# Editing a nanobody against a DUF4878 domain-containing protein

The target is a DUF4878 domain-containing protein from Methanofollis fontis.

Target sequence: MNEDAIWDLLSADAQSKESKDSIYNTIYGIYSQGTKPYDYEITNIDETGAKAIVYVSIKSKVQGYKITSDLEVPFVFEDETWKIDDFVVLI

Starting nanobody, numbered sequentially along the chain: QVQLQESGGGLVQAGGSLRLSCAASGNLKRVYRRGWYRQAPGKEREFVAGIRRSGTREYADSVKGRFTISRDNAKNTVYLQMNSLKPEDTAVYYCAVRLFDRELGRFIDEYWGQGTQVTVSS

A model of the two together, with the target as the first chain:
């Protein structure tokens, strides 16, 4: 996954709080510890106008045990597509 | 640089409930995850539940649906609500925090509480 592709998924507001280098270093640093996602489920979508919250349950393997992570991912509609409105929720 | 104060352990009958608390103080700026681990006699310490700075909650499969992690940011405290307790939940429960440094791009220090005993009788 390249850092330009991740960057382009972020809203303008989310981008204003980050840099491409910071995003790459953070993702690499977290996932280099061997967390391996293997399944996900969208459990709910709460959409109102140009905003949405997508509720995602992610199953991962971490060094001999399994965890489930429950995320609330905010989206905003801008530039004719849906963008992630907060990078921090992904880490 | 982080101090953790656990409370809420005890003895409870199978099927019962307990609520653990962990108050944190010190420098919490780089906290990535706050959570709970447990260790039963003769077994390895295992992850139970955690909450990331973002609010993302994580659970070991063995407790998902029975345990709920939550937090009160004003009190710098995380809670573990443990419902439908089973004898196999008997263990010392440890509060822990894990720090991540975004400038260095790596996990750094990890701090642990002293542990609190939870005993579930049949």
């Amino acid at each position: 996954m390249n850092e330009d592709a991740i960057w382009d998924l972020l809203s303008a507001d989310a981008q204003s709080k980050e840099s491409k280098d910071s995003i790459y270093n953070t993702i690499y640093g977290i996932y280099s510890q061997g967390t391996k996602p293997y399944d996900y489920e969208i459990t709910n979508i709460d959409e109102t106008g140009a905003k949405a919250i997508v509720y995602v349950s992610i199953k991962s393997k971490v060094q001999g045990y399994k965890i489930t992570s429950d995320l609330e991912v905010p989206f905003v509609f801008e530039d004719e597509t849906w963008k992630i409105d907060d990078f921090v929720v992904l880490i | 640089q982080v101090q953790l104060q656990e409370s809420g352990g005890g003895l409870v009958q199978a099927g019962g409930s307990l609520r653990l608390s962990c108050a944190a103080s010190g420098n919490l700026k780089r906290v990535y995850r706050r959570g709970w681990y447990r260790q039963a006699p003769g077994k390895e310490r295992e992850f139970v539940a955690g909450i990331r700075r973002s609010g993302t909650r994580e659970y070991a499969d063995s407790v998902k649906g029975r345990f709920t992690i939550s937090r009160d940011n004003a009190k710098n405290t995380v809670y573990l609500q443990m419902n439908s307790l089973k004898p196999e939940d008997t263990a010392v429960y440890y509060c822990a925090v894990r720090l991540f440094d975004r400038e260095l791009g790596r996990f750094i220090d990890e701090y642990w509480g002293q542990g609190t005993q939870v005993t579930v009788s049949s």

All structures and outcomes described here are computed predictions, unverified by experiment.

## 1. G105V

Binder Gly105, in CDR3, only grazes target Asn25 and Gly29. With G105V in place, the binder is predicted to underperform the baseline, here the starting design.

Valine packs against Asn25, but binder Tyr32 and Phe100 lose target Ile30, and Phe100 also loses Gly29. A branched side chain probably displaces the loop from the target helix. Glycine stays.

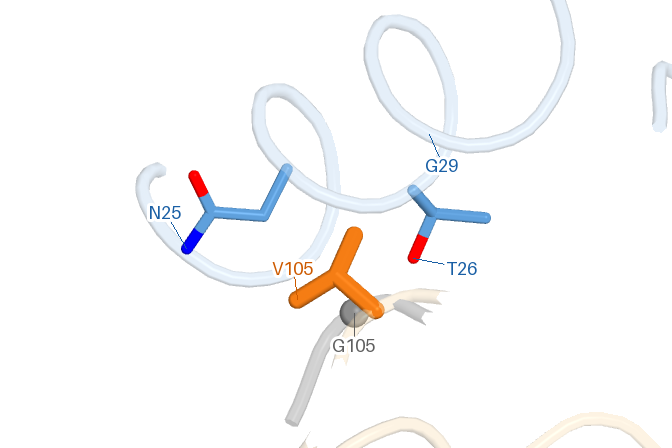
G105V near target Asn25, Thr26 and Gly29, with the old side chain gray, the new one orange and target residues blue. Each close-up shows one of several predicted models, with close polar atoms joined by dashes; the text counts only contacts that most of the models share.

## 2. E58Q

Binder Glu58, in CDR2, packs against target Ser69 and hydrogen-bonds to it. The E58Q variant is classed as enhancing predicted affinity.

Glutamine makes the same contacts, so these do not explain the gain. Removing a negative charge near target Asp70 may help. E58Q enters the baseline.

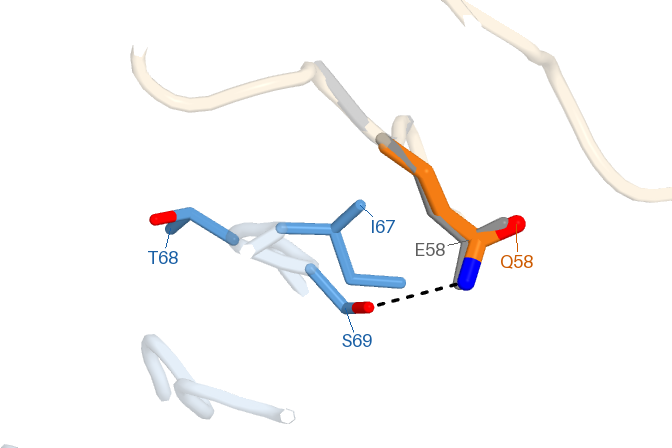
E58Q beside target Ile67, Thr68 and Ser69.

## 3. F107L

Binder Phe107, in CDR3, rests against target Ile30 and Gln33. F107L renders the binder far less potent in predicted binding.

Leucine reaches only Gln33. Binder Phe100 also loses Ile30, and Tyr32 loses a hydrogen bond to the backbone of target Ile91. The broad ring seems to support a hydrophobic cluster that leucine cannot sustain. Phenylalanine stays.

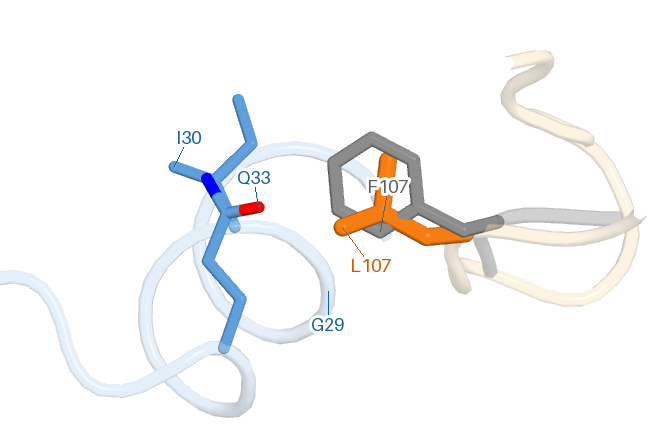
F107L with target Gly29, Ile30 and Gln33.

## 4. R102G

Binder Arg102, in CDR3, forms a salt bridge with target Glu18, hydrogen-bonds to Ser22 and Thr26, and packs against Phe87. With R102G, the modelled binder appears weaker than the baseline.

Glycine retains only a glancing contact with Thr26. The likely cost is the loss of a long, charged side chain that serves several polar partners at once. The edit is dropped.

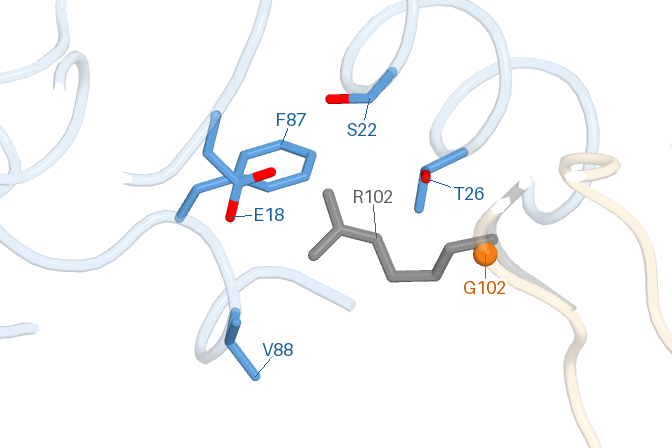
R102G with target Glu18, Ser22, Thr26, Phe87 and Val88.

## 5. T56F, R102T, E103S and F107V

Binder Thr56, in CDR2, packs against target Leu71, while Glu103, in CDR3, brushes Asn25. Arg102 holds its polar network, and Phe107 covers target Ile30 and Gln33. Together, these edits are classed as strongly reducing predicted affinity.

No reliable bound arrangement emerges. Shortening both Arg102 and Phe107 is a plausible cause, given the earlier single edits, but the four effects cannot be separated. None is kept.

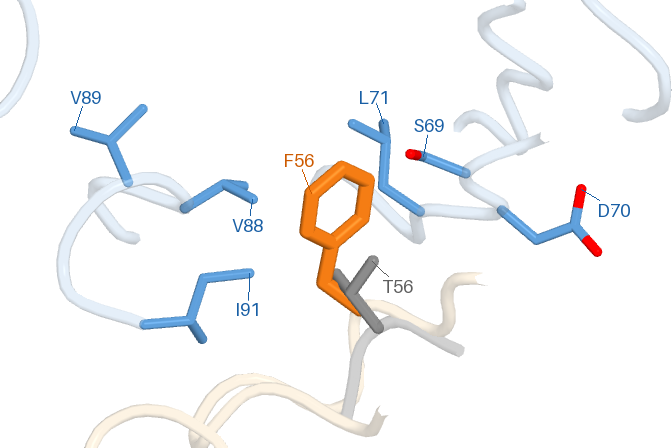
T56F with target Ser69, Asp70, Leu71, Val88, Val89 and Ile91.

## 6. R52Y

Binder Arg52, in CDR2, lies against target Ile91 and hydrogen-bonds to its backbone. R52Y makes the binder much less potent, as predicted.

The variant cannot be placed on the target with confidence. A rigid ring may fit poorly where flexible arginine lies, although there are no new contacts to check this against. Arginine stays.

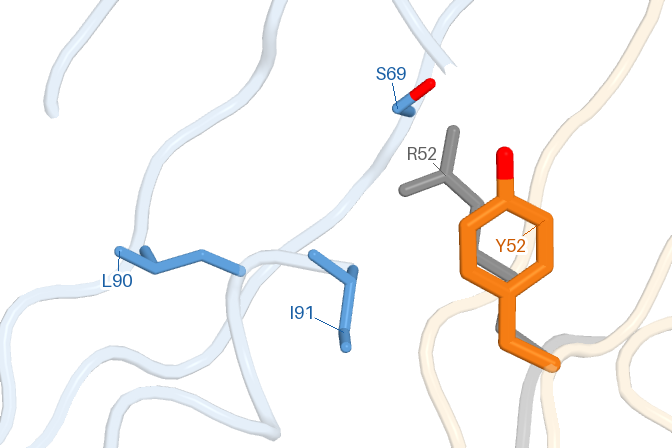
R52Y near target Ser69, Leu90 and Ile91.

## 7. T56V

Binder Thr56 packs against target Leu71. With T56V in place, the binder is expected to bind less well than the baseline.

Valine keeps Leu71 and adds target Val89, while binder Ser54 loses Val89. Swapping a hydroxyl for a methyl thus seems only to redistribute the packing, which does not fully explain the decline. The edit is dropped.

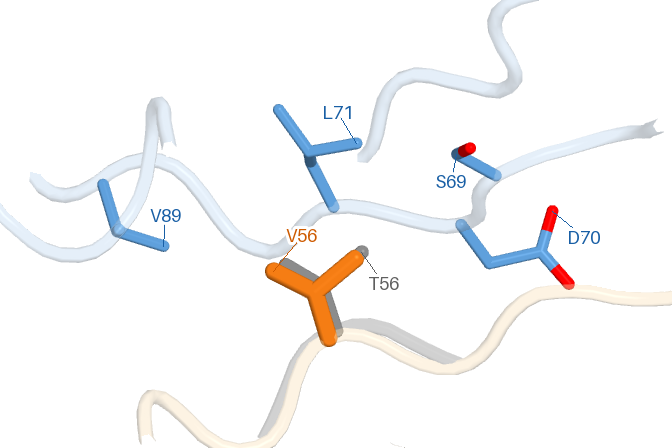
T56V with target Ser69, Asp70, Leu71 and Val89.

## 8. R30L, T56V, R57T and Q58E

Binder Arg30, in CDR1, has no lasting target contact. In CDR2, Thr56 touches target Leu71, Arg57 pairs its backbone with Asp70, and Gln58 bonds to Ser69. The predicted classification for this variant is affinity-reducing.

The new residues behave like the old, but binder Ser54 loses target Val89 and framework Asp61 loses its backbone bond to target Lys66. The set includes the unfavorable T56V and reverses E58Q, so both may contribute. The baseline stands.

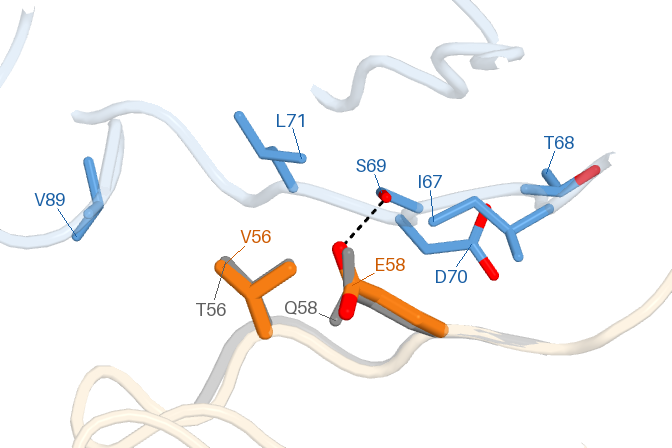
Q58E and T56V with target Ile67, Thr68, Ser69, Asp70, Leu71 and Val89.

## 9. R57I

Binder Arg57 makes a backbone-to-backbone hydrogen bond with target Asp70. R57I leaves the binder less potent in predicted binding.

The bond survives, so the contacts show no cause. Positive charge may be useful beside a strand carrying target Asp70 and Glu72. Arginine stays.

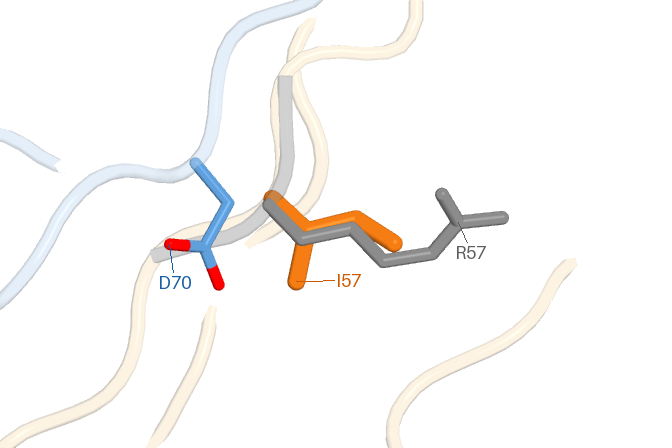
R57I beside target Asp70.

## 10. S54W

Binder Ser54, in CDR2, touches target Val88 and Val89. With S54W in place, the binder is predicted to roughly match the baseline.

Tryptophan packs against Val88 and Ile91. Binder Thr56 gains a hydrogen bond to the Val89 backbone, while Tyr32 loses its bond to Ile91. The site appears to have room for a large ring, with gains and losses cancelling. The edit is not adopted.

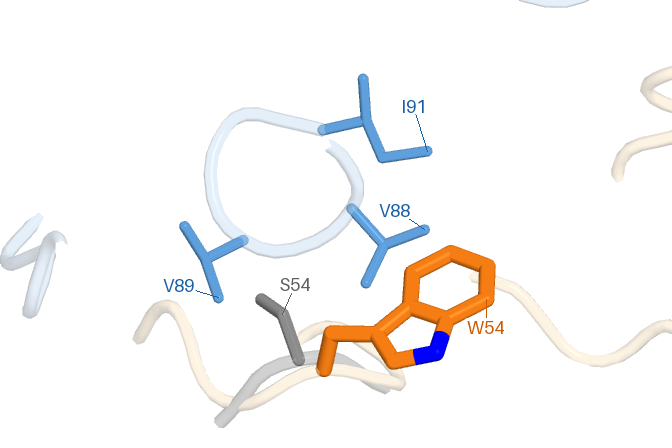
S54W with target Val88, Val89 and Ile91.

## 11. Y59L

Binder Tyr59, in CDR2, pairs its backbone with that of target Thr68. Y59L is classed as approximately neutral for predicted affinity.

Leucine preserves the pairing, although framework Lys64 loses its salt bridge with target Asp70. The tolerance probably arises because this position binds through its main chain. The baseline is unchanged.

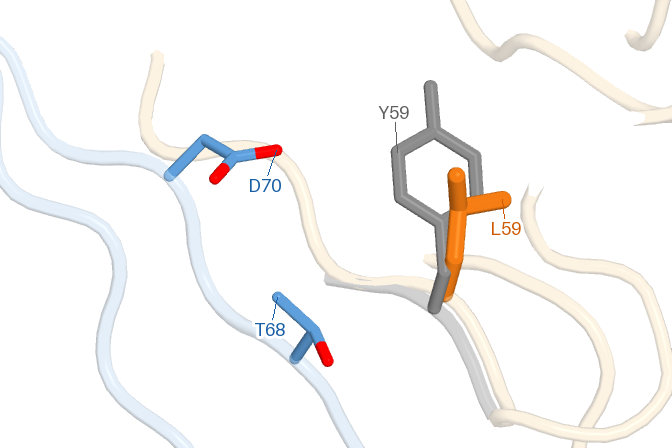
Y59L with target Thr68 and Asp70.

## 12. Y32V, T56S, R102Y and F107T

Binder Tyr32, in CDR1, packs against target Ile30 and Ile91 and bonds to the Ile91 backbone. Thr56 touches target Leu71, Arg102 engages Glu18, Ser22, Thr26 and Phe87, and Phe107 covers Ile30 and Gln33. These edits render the binder far less potent in the prediction.

The binder shifts on the target. Its Val32 and Tyr102 settle against Val88, Thr107 finds no steady partner, and Ser56 keeps Leu71 and bonds to the Glu72 backbone. New contacts elsewhere apparently cannot replace the lost grip on the helix around Ile30, though no single edit can be blamed. All are dropped.

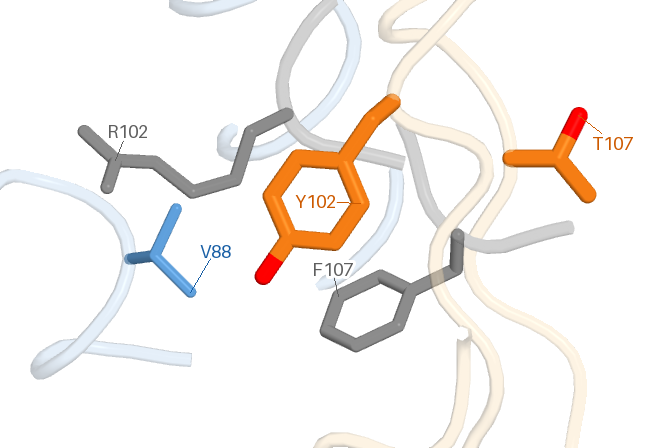
R102Y and F107T near target Val88, with the old binder laid onto the new pose.

## 13. E103Q

Binder Glu103 makes only marginal contact with target Asn25. With E103Q, the binder appears about equal to the baseline in modelled binding.

Glutamine is just as peripheral, which suggests that this charge matters little. Glutamate stays.

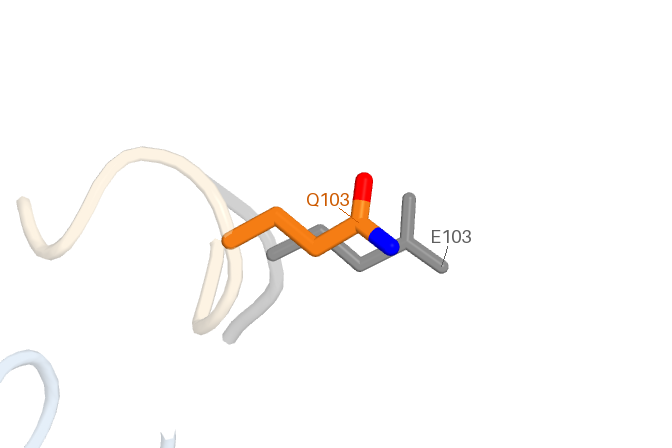
E103Q, with no target residue close enough to be drawn.

## 14. Y59H

Binder Tyr59 contributes its backbone hydrogen bond with target Thr68. The Y59H variant is classed as enhancing predicted affinity.

Histidine keeps that bond and adds no contact, leaving the gain unexplained. Since leucine is neutral, a smaller side chain alone seems insufficient; a polar ring may suit the surroundings of target Thr68 and Asp70. Y59H joins E58Q in the baseline.

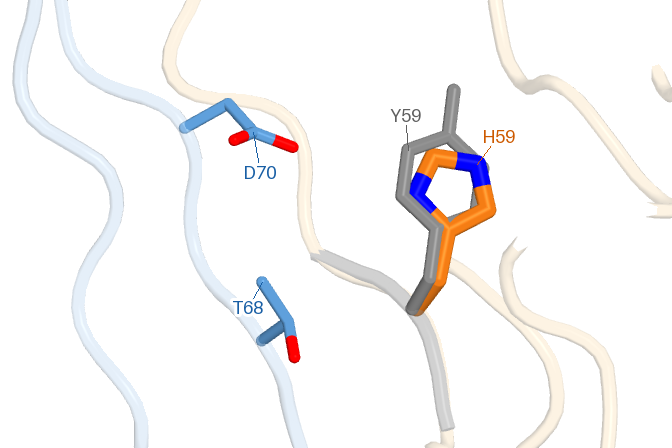
Y59H with target Thr68 and Asp70.

## 15. F107Y

Binder Phe107 packs against target Ile30 and Gln33. F107Y lowers the binder's predicted potency.

Tyrosine gives up that packing and hydrogen-bonds to the backbone of target Ile91. Binder Tyr32 also loses Ile30, and Arg102 loses its bond to Ser22. The hydroxyl probably draws the ring out of position, so aromatic character alone is not enough. Phenylalanine stays.

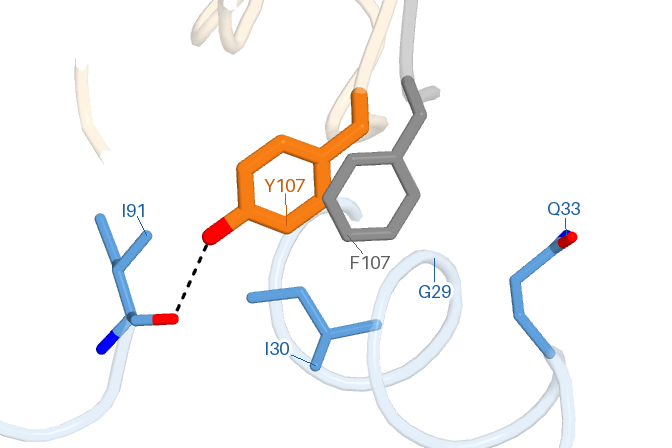
F107Y with target Gly29, Ile30, Gln33 and Ile91.

## 16. Y32S

Binder Tyr32 spans target Ile30 and Ile91, bonding to the latter's backbone. With Y32S in place, the binder is predicted to fall behind the baseline.

Serine makes no lasting contact, and binder Phe100 loses Ile30. The tyrosine ring likely both covers the target and supports neighboring side chains. The edit is dropped.

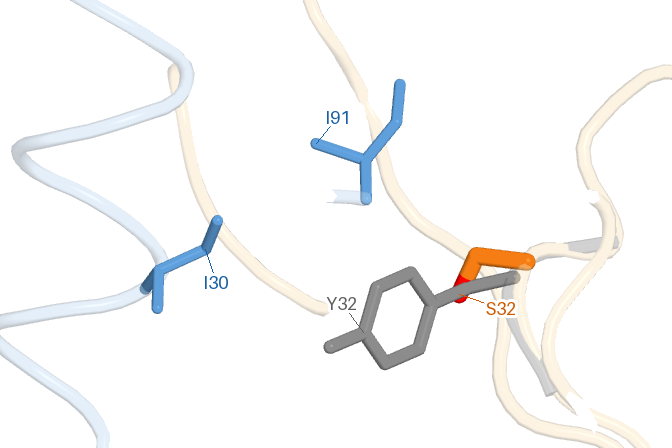
Y32S with target Ile30 and Ile91.

## 17. R33L, S54F, T56I and R98I

Binder Arg33, in CDR1, has no steady target partner, and Arg98, in CDR3, skims target Gln33. Ser54 touches target Val88 and Val89, and Thr56 touches Leu71. The predicted classification for the combination is affinity-enhancing.

Phe54 packs against Val88, and Ile56 reaches Leu71, Leu90 and Ile91. Leu33 and Ile98 make no steady contact. Binder Arg102 gains packing on Ile91, while Tyr32 loses that residue and Arg52 loses its bond to it. Isoleucine may fill hydrophobic space that valine cannot reach, but no edit is isolated. All four enter the baseline.

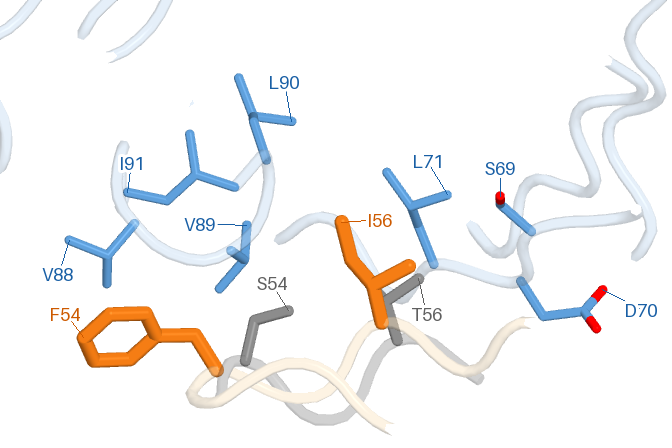
T56I and S54F with target Ser69, Asp70, Leu71, Val88, Val89, Leu90 and Ile91.

## 18. Y32S, F54Y, Q58A and F100M

Binder Tyr32 now touches target Ile30, Phe54 touches Val88, and Gln58 bonds to Ser69. Phe100, in CDR3, lies across target Thr26, Gly29 and Ile30. These edits render the binder far less potent in predicted binding.

Tyr54 keeps Val88, but Ser32 loses contact, Ala58 touches Ser69 without a hydrogen bond, and Met100 moves to Gln33. Binder Phe107 loses Ile30, and Arg102 loses its bonds to Ser22 and Thr26. Removing two rings probably unsettles the helix contact, although individual contributions are unresolved. None is kept.

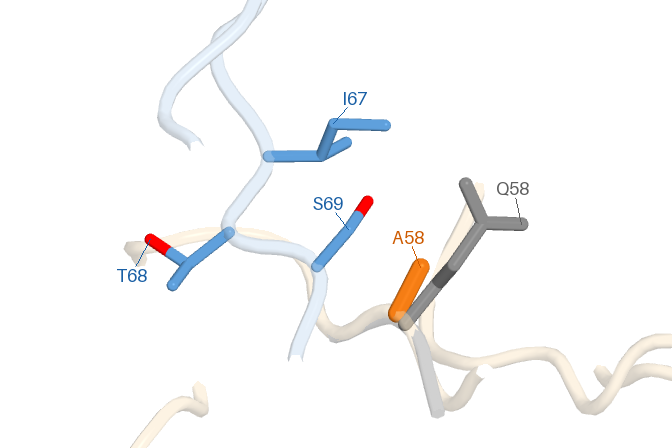
Q58A with target Ile67, Thr68 and Ser69.

## What the predictions favor

The best design is variant 17, carrying R33L, S54F, T56I, E58Q, Y59H and R98I. It is predicted to bind far better than the starting nanobody, with a confidently modelled interface.

Final sequence: QVQLQESGGGLVQAGGSLRLSCAASGNLKRVYLRGWYRQAPGKEREFVAGIRRFGIRQHADSVKGRFTISRDNAKNTVYLQMNSLKPEDTAVYYCAVILFDRELGRFIDEYWGQGTQVTVSS

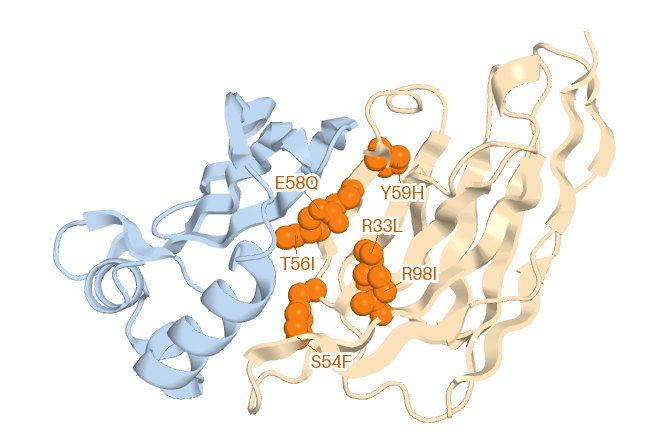
The final complex, with the target pale blue, the binder pale orange and side chains that differ from the start as orange spheres.

On the target helix around Ile30, the predictions favor an aromatic cluster of binder Tyr32, Phe100 and Phe107, with phenylalanine preferred to leucine or tyrosine at 107. Binder Arg102 supplies the reach and charge to engage target Glu18, Ser22 and Thr26.

Along the target strand from Lys66 to Asp70, binder residues 57, 59 and 61 pair through their backbones. The favored side chains are arginine at 57, which in the final design forms a salt bridge with target Glu72, neutral glutamine at 58 and histidine at 59. Framework Phe47 packs against target Tyr65 and Ile67, and Lys64 pairs with Asp70, though neither binder residue is varied.

Target Leu71, Val88, Leu90 and Ile91 accept hydrophobic partners in binder Phe54 and Ile56, which are favored only as part of a combined edit. The predictions argue against valine at binder positions 56 or 105, tyrosine at 52, and shrinking the side chains at 32, 102 or 107.